Editing an antibody against a DUF3861 family protein

The target is a DUF3861 family protein from Hyphomicrobiales, possibly a single domain of it: MSKPVPDKAEVALEYPDKFYVGTFERSSRFEAHLEPSGLALTLERPGAEDVRKSIHLHLHYGLLAAILKEIATGVAALPGDDSLHRDQLREAVTALHDSLRTP

The starting antibody Fv, numbered sequentially along each chain: VH: QVQLVQSGGGVVQPRRSLRLSCAASGFTFSDYGMHWVRQAPGKGLEWVAVINADGSEKYYADSVKGRFTVSRDNSKNTLYLQMNSLRAEDTSVYYCARNLGKDIGGFIYFGGHETWGQGTLVTVSS VL: QPVLTQPPSASGSPGQRVTISCSGSSSNKRIYPVNWYQQLPGTAPKLLIYSNSKRPSGVPDRFSGSKSGTSASLAISGLQSEDEAVYYCAAIVSLSSIQYVFGGGTKLTVL

A model of the two together, with the target as the first chain:
Amino acid sequence: MSKPVPDKAEVALEYPDKFYVGTFERSSRFEAHLEPSGLALTLERPGAEDVRKSIHLHLHYGLLAAILKEIATGVAALPGDDSLHRDQLREAVTALHDSLRTP
Amino acid sequence: QVQLVQSGGGVVQPRRSLRLSCAASGFTFSDYGMHWVRQAPGKGLEWVAVINADGSEKYYADSVKGRFTVSRDNSKNTLYLQMNSLRAEDTSVYYCARNLGKDIGGFIYFGGHETWGQGTLVTVSS
Amino acid sequence: QPVLTQPPSASGSPGQRVTISCSGSSSNKRIYPVNWYQQLPGTAPKLLIYSNSKRPSGVPDRFSGSKSGTSASLAISGLQSEDEAVYYCAAIVSLSSIQYVFGGGTKLTVL
Repeated sequence: MSKPVPDKAEVALEYPDKFYVGTFERSSRFEAHLEPSGLALTLERPGAEDVRKSIHLHLHYGLLAAILKEIATGVAALPGDDSLHRDQLREAVTALHDSLRTP
Repeated sequence: QVQLVQSGGGVVQPRRSLRLSCAASGFTFSDYGMHWVRQAPGKGLEWVAVINADGSEKYYADSVKGRFTVSRDNSKNTLYLQMNSLRAEDTSVYYCARNLGKDIGGFIYFGGHETWGQGTLVTVSS
Repeated sequence: QPVLTQPPSASGSPGQRVTISCSGSSSNKRIYPVNWYQQLPGTAPKLLIYSNSKRPSGVPDRFSGSKSGTSASLAISGLQSEDEAVYYCAAIVSLSSIQYVFGGGTKLTVL
């Protein structure tokens, strides 16, 4: 089941001769679920055919694990006074960690 | 002949409002994102706003966010800029400009401004 | 405050080659595609280069653009007196806030 985007995401597509930018904000939805090979991630802005848009990604587990390690390095660089975002990330990572321990 | 013809400028007092218009011809207006760019007298170019082809996406420079609204009427081939709470630093020649390439749905092309209007002077003075 | 930095002026003699630089913040890990504009006195800007190095139809090949690392460059070869103008680079400088920014402009004088 898709859920509302809690804040926003920006997506850019860059080709040698083109550059496109779009956003998915609080009126947009996301879906994230695990498949045998990795994470299936969707961002979607619902609406009429001419304004509806979506992005679909499939991140295999090796890449997903590598991304999580890079996030850990990046958290060390976050401003110390941004406790709200650090607490949000801590809560989510704790939930993931607990789920991985429990078969 | 691709053309953008602007109107609506003038002299206004601070904290008042003004609406600029930009009429398009010679191309399928509803296929292209549109921009506003301004230039204060003797100064450089400053990007102001963009609206995508169907009007569903709008972005603003921080200097005008909350005060200016970009809009378009694709049935009239016309782009608008509503400028509220005007300040002296908004004094500029305002240009409308069309993206070089077409938008793709809700994704805006940012590969440059090929076609420009002639410019409209807005002077904010007490 | 995101900025694109250009030298305020440049000069060259007819027939020479001139380059104009455009730099973003050194903290950027990614530089987005750069467009270049020419503005003659009293006129609207004209697009010279898009997507770092592409020329729109009608722009002579003596104008060329390049990007290396976090900076971009416009080169004008075979300099002519009518090239005397102000040149602007422009790009998205922040994806998180979707800001398109012009550099401060470089006034080119042909000596």

All structures and binding changes here are computed by a model, and none is measured.

1. What does heavy F110M do? In the starting design, our current lead, heavy Phe110 in CDR-H3 makes a backbone hydrogen bond with target Phe19 and rests against target Val21. Predicted binding is about the same, so the edit is not kept. Methionine preserves both contacts and also packs against Phe19, suggesting that a flexible hydrophobic chain can stand in for the ring.

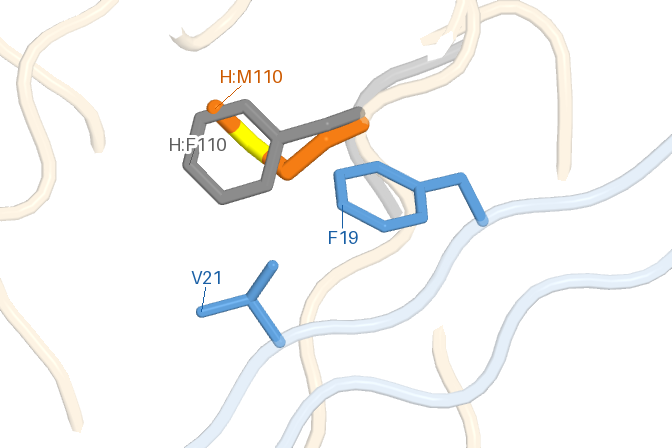
Heavy F110M near target Phe19 and Val21, with the old side chain gray, the new one orange and target residues blue. In every panel, a dashed line is a polar contact in that particular model; the discussion ignores those that don't recur across predictions.

2. How do heavy I104F, heavy G106Y and light Y32I fare together? Heavy Ile104 lies against target Tyr20, the heavy Gly106 backbone hydrogen-bonds to target Lys53, and light Tyr32 contacts target Phe19. This candidate is less likely to bind, by the model, and is dropped. It has no reliable placement on the target. Added bulk in CDR-H3 or the lost light-chain ring could be responsible.

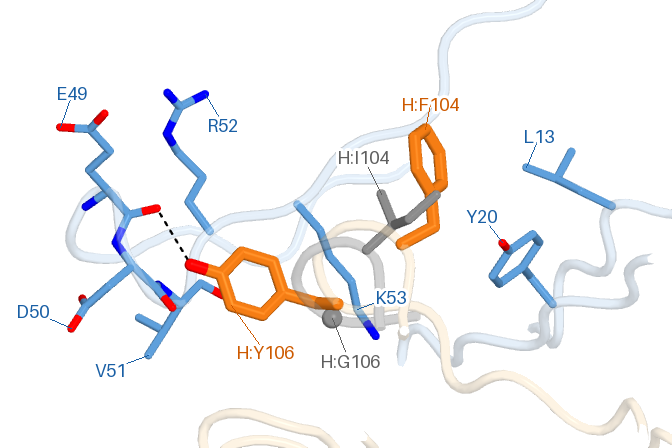
Heavy G106Y and I104F, with target residues including Tyr20 and Lys53.

3. What about heavy D54N, S56H and F107D? Heavy Asp54 grazes target Asp50 and Val51, heavy Ser56 hydrogen-bonds to target Arg45, and heavy Phe107 nestles among target Val11, Val21, Gly22, Phe24, Lys53 and Ile55. Predicted binding barely moves, and the current lead stays. Asp107 keeps the Val21 contact and forms a salt bridge with Lys53, though heavy Gly106 loses its bond there. Asn54 bonds to the Asp50 backbone, and His56 meets Val51. These gains may offset the missing ring.

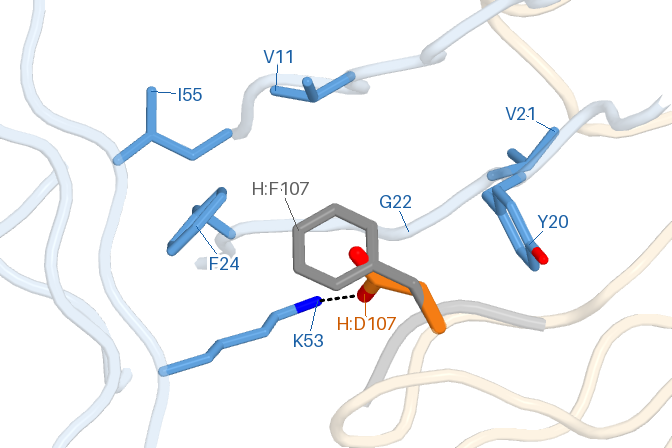
Heavy F107D, with target residues including Val21, Phe24 and Lys53.

4. Does heavy I108V make a difference? Heavy Ile108 pairs backbone to backbone with target Val21. The model finds the candidate about as likely to bind, and it is set aside. Valine keeps the pairing, probably because both β-branched residues suit an extended strand. Elsewhere, heavy Ser56 and Tyr59 gain hydrogen bonds, while heavy Phe107 slips away from target Phe24 and Lys53.

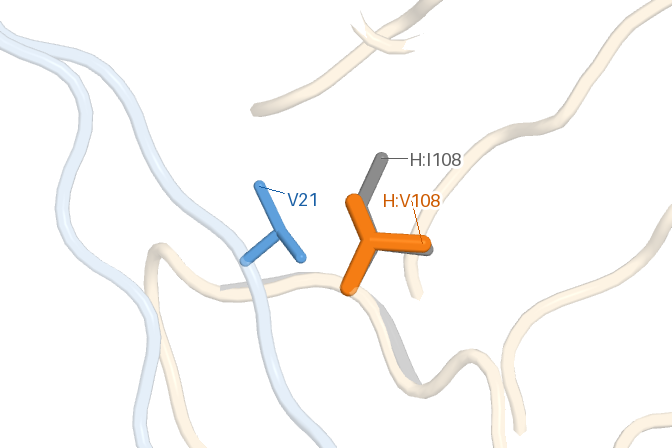
Heavy I108V beside target Val21.

5. What happens with heavy I104V? Heavy Ile104 leans on target Tyr20. The edit leaves predicted binding essentially unchanged and is not adopted. Valine still reaches Tyr20, so the extra carbon of isoleucine seems to contribute little.

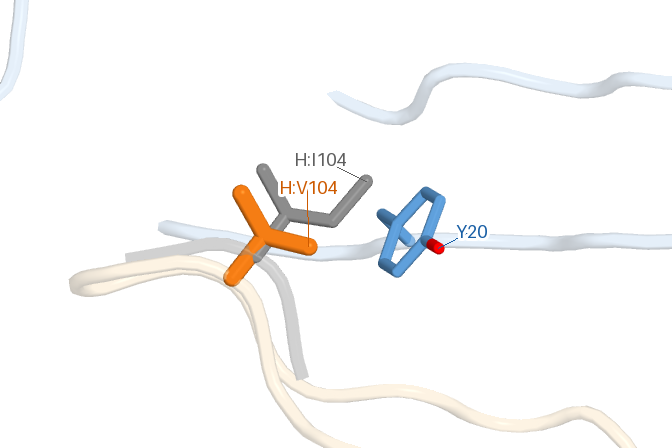
Heavy I104V beside target Tyr20.

6. How does heavy F110Y compare? Heavy Phe110 holds the backbone of target Phe19 and packs against target Val21. By the model, binding is about as likely as before, and the current lead stands. Tyrosine repeats both contacts, with no partner apparent for its added hydroxyl.

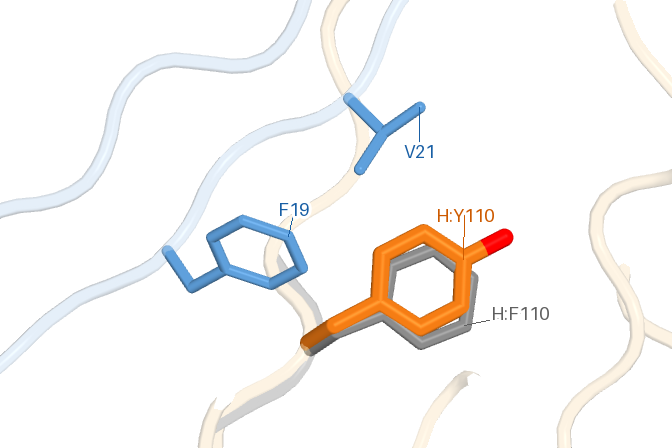
Heavy F110Y with target Phe19 and Val21.

7. What is the effect of light S96A? Light Ser96, in CDR-L3, hydrogen-bonds through its backbone to target Lys8. No real change in binding is predicted, so serine stays. Alanine only skims target Lys8 and Glu10, which suggests the lost bond carries little weight.

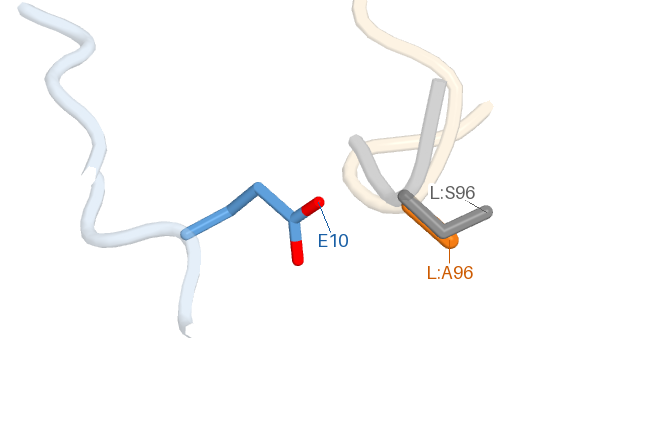
Light S96A near target Glu10.

8. Where does heavy F107S leave things? The heavy Phe107 ring covers a largely hydrophobic target patch that includes Val11, Val21, Phe24 and Ile55. The edit is predicted to impair binding and is discarded. No trustworthy arrangement of the complex emerges. Serine is probably too small to cover the patch and, unlike the aspartate in candidate 3, has no charge to pair with target Lys53.

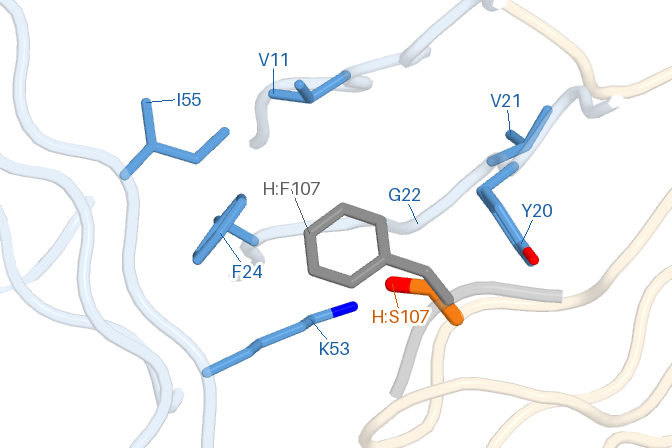
Heavy F107S, with target residues including Val11, Val21, Phe24 and Ile55.

9. What comes of heavy G106D, heavy F107W and light S51D? Heavy Gly106 bonds to target Lys53, heavy Phe107 occupies the hydrophobic patch, and light Ser51 touches target Asp17 and bonds to its backbone. The model rates this candidate less likely to bind, and it goes no further. Its position on the target is uncertain. Tryptophan may crowd the patch, the loop may need glycine's flexibility, or Asp51 may repel Asp17; the edits cannot be separated.

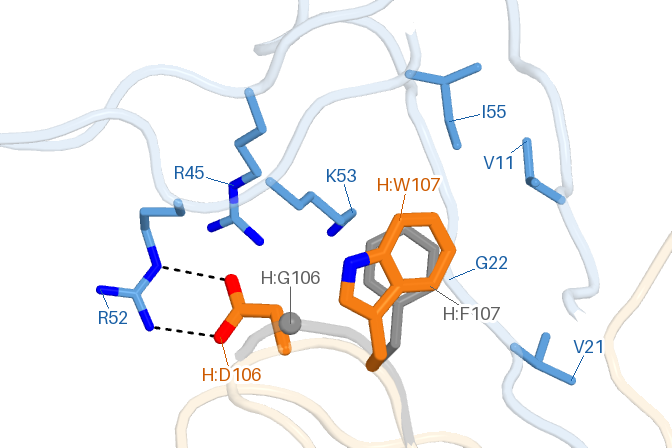
Heavy F107W and G106D, with target residues including Val11, Val21, Lys53 and Ile55.

10. Does heavy G101N matter? Heavy Gly101, in CDR-H3, has no lasting contact with the target. The edit is predicted to improve binding, and this candidate becomes the current lead. Asparagine only brushes target Asp17 and Lys18, too little to explain the gain. Replacing a flexible glycine may help steady the loop.

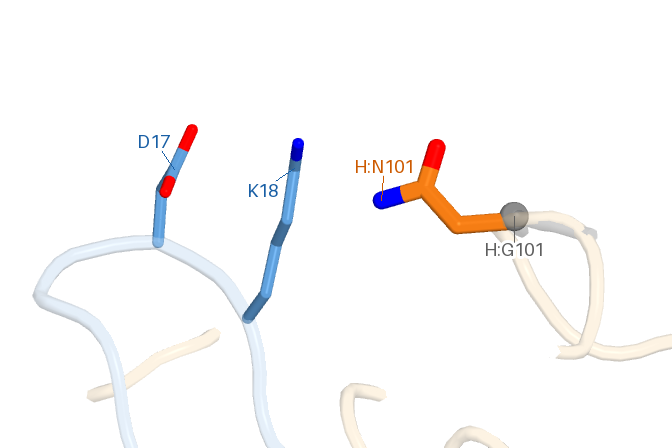
Heavy G101N near target Asp17 and Lys18.

11. How does heavy F107S play out alongside Asn101? In the current lead, heavy Phe107 sits against target Val11, Val21, Gly22, Phe24 and Lys53. The candidate is far less likely to bind, by the model, and phenylalanine stays. Again the antibody cannot be placed with confidence. Whatever Asn101 supplies, it apparently cannot make up for the uncovered patch.

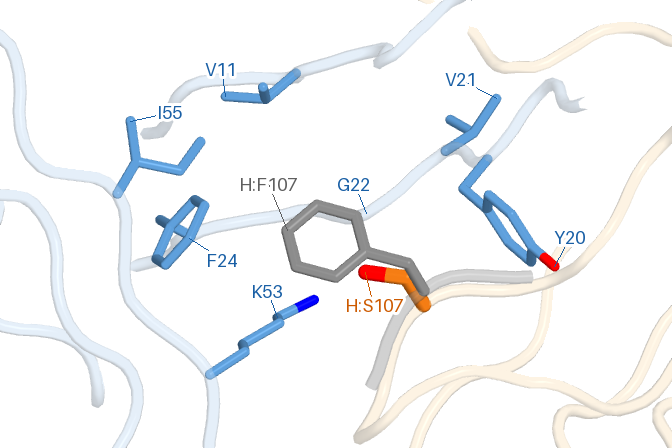
Heavy F107S, with target residues including Val21, Gly22, Phe24 and Lys53.

12. What does heavy Y109Q bring? Heavy Tyr109 packs against target Lys18 and Tyr20. Predicted binding holds roughly level, and the edit is left behind. Glutamine gives up Lys18 but touches and hydrogen-bonds to Tyr20, which also gains a bond from the heavy Lys102 backbone. Heavy Phe107 trades target Phe24 for Leu13 and Tyr20, and light Lys54 leaves target Asp17. The gains and losses seem to cancel.

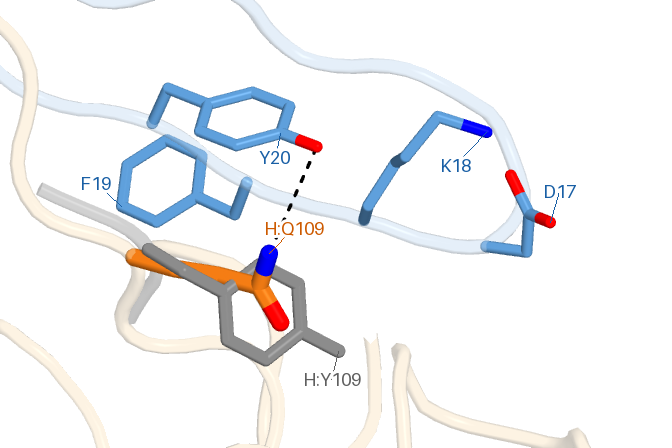
Heavy Y109Q with target Asp17, Lys18, Phe19 and Tyr20.

13. And heavy D54Q, K102P and I108V together? Heavy Asp54 lightly touches target Asp50 and Val51, heavy Lys102 grazes target Tyr20, and heavy Ile108 pairs with the target Val21 backbone. This combination is more likely to bind, by the model, and all three edits enter the current lead. The contacts hardly change and do not explain why. Gln54 may relieve repulsion from Asp50, and Pro102 may stiffen CDR-H3. Val108 alone was neutral in an earlier background.

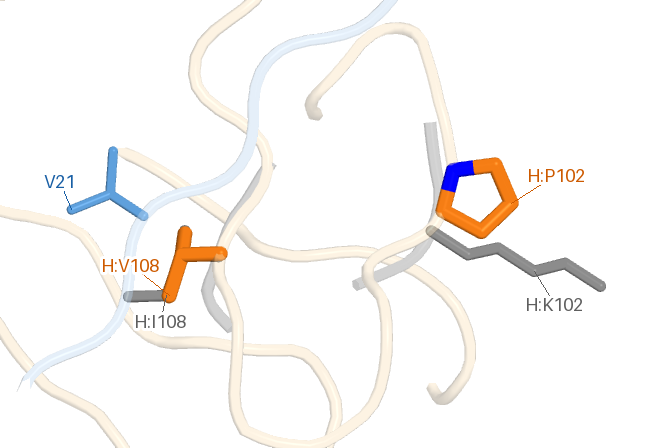
Heavy I108V and K102P, with target Val21.

14. What follows from heavy Y59F, light P33G and light I92T? Heavy Tyr59 packs against and hydrogen-bonds to target Thr23. Light Pro33 contacts target Glu14 and Phe19, and light Ile92 also meets Phe19. The set is predicted to impair binding severely and is rejected. Phe59 touches target Val21 and Thr23 but loses the hydrogen bonds, Gly33 loses steady contact, and Thr92 offers Phe19 a more polar surface. Any of these could be costly, despite added contacts from heavy Gln54 and Ser56.

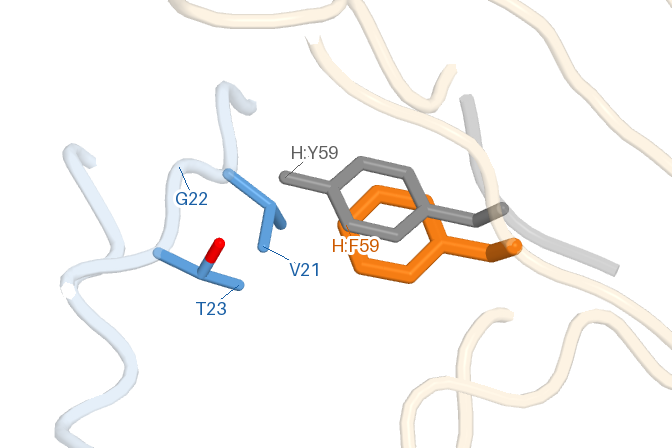
Heavy Y59F with target Val21, Gly22 and Thr23.

15. How do heavy L100E, N101G and G112R work out? Heavy Leu100 and Gly112 have no steady target contacts, while heavy Asn101 skims target Asp17 and Lys18. Binding becomes less likely, by the model, so the current lead remains. Glu100 and Gly101 stay clear of the target, and Arg112 just reaches Asp17. Heavy Tyr109 replaces light Ser51 in bonding to the Asp17 backbone, and light Arg30 loses a salt bridge with target Glu14. Undoing G101N plausibly contributes, though the new charges could also unsettle the loop.

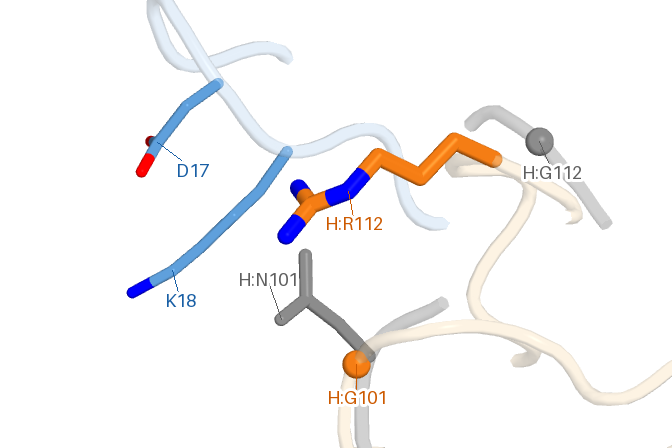
Heavy N101G and G112R near target Asp17 and Lys18.

16. What does heavy E57Y change? Heavy Glu57, in CDR-H2, forms salt bridges with target Arg45 and Lys53. The model predicts improved binding, making this the current lead. Tyrosine packs against target Val51 and Lys53 and hydrogen-bonds to Lys53 and the Val51 backbone. Heavy Gln54 and Ser56 engage target Asp50, while heavy Tyr59 loses its bond to the target Thr23 backbone. Packing combined with hydrogen bonding may be worth more here than salt bridges, which compete with water.

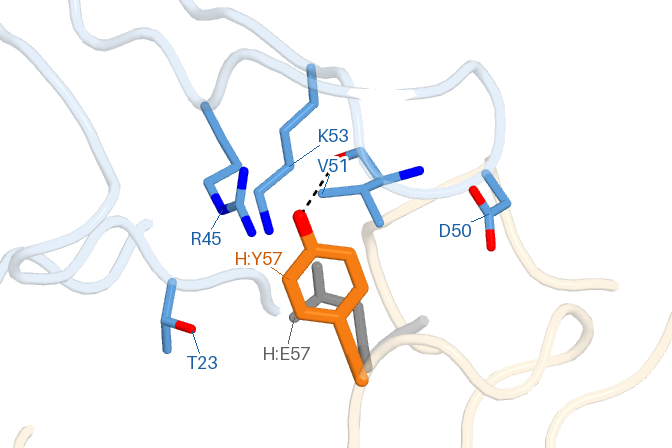
Heavy E57Y with target Thr23, Arg45, Asp50, Val51 and Lys53.

17. How does heavy F110Y behave in this background? Heavy Phe110 now packs against target Phe19 and Val21 and retains its backbone bond to Phe19. The edit, neutral in candidate 6, is here predicted to impair binding and is not kept. Tyrosine preserves the local contacts, but heavy Tyr57 stops packing against target Lys53. A small shift across the interface may be the cause, though the local contacts offer no explanation.

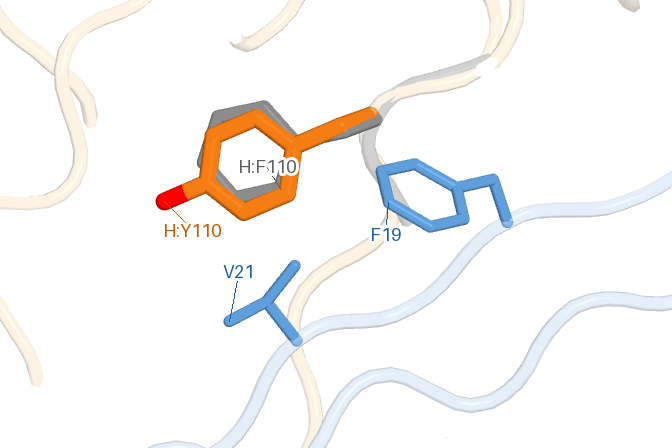
Heavy F110Y beside target Phe19 and Val21.

18. What do heavy S56N, I104M and F110W do together? Heavy Ser56 bonds to the target Asp50 backbone, heavy Ile104 touches target Tyr20, and heavy Phe110 engages target Phe19 and Val21. By the model, the candidate is less likely to bind, and it is dropped. Met104 and Trp110 keep their partners, but Asn56 disengages. Heavy Gln54 leaves Asp50, and heavy Tyr57 loses its bond to target Val51 and its packing against Lys53. New contacts with target Arg45 and Tyr20 apparently do not compensate, and no single edit can be blamed.

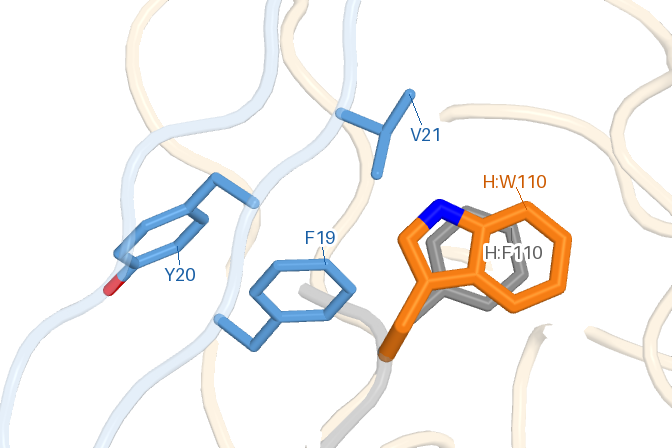
Heavy F110W with target Phe19, Tyr20 and Val21.

The best design overall is candidate 16, carrying heavy D54Q, E57Y, G101N, K102P and I108V. The model finds it far more likely to bind than the start, with moderate confidence in the interface.

Its sequence is: VH: QVQLVQSGGGVVQPRRSLRLSCAASGFTFSDYGMHWVRQAPGKGLEWVAVINAQGSYKYYADSVKGRFTVSRDNSKNTLYLQMNSLRAEDTSVYYCARNLNPDIGGFVYFGGHETWGQGTLVTVSS VL: QPVLTQPPSASGSPGQRVTISCSGSSSNKRIYPVNWYQQLPGTAPKLLIYSNSKRPSGVPDRFSGSKSGTSASLAISGLQSEDEAVYYCAAIVSLSSIQYVFGGGTKLTVL

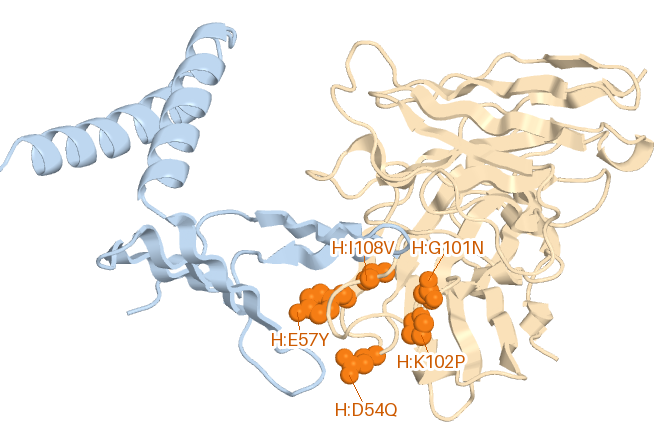
The final complex, with the target pale blue, the antibody pale orange and side chains that differ from the start as orange spheres.

So what does this target want? The predictions favor a CDR-H3 that pairs backbones with target Phe19 and Val21 through heavy positions 110 and 108. Valine or isoleucine suits 108 and 104. Phenylalanine is the safest choice at 110, where methionine is tolerated early on and tyrosine depends on the background. Heavy Phe107 covers the hydrophobic patch; serine there is disfavored, and aspartate holds level only in a candidate with other edits. Behind these contacts, the model prefers heavy Asn101 to glycine, and favors heavy Pro102 as part of a set with Gln54 and Val108.

In CDR-H2, the predictions favor heavy Tyr57, which can both pack and hydrogen-bond at target Val51 and Lys53, with uncharged polar neighbors facing target Asp50. They also support keeping heavy Tyr59 at target Thr23, and light Tyr32, Pro33 and Ile92 as a hydrophobic surround for target Phe19, though these are changed only in groups. Similar group evidence argues against replacing heavy Gly106, adding charges at heavy 100 and 112, or placing an acid beside target Asp17.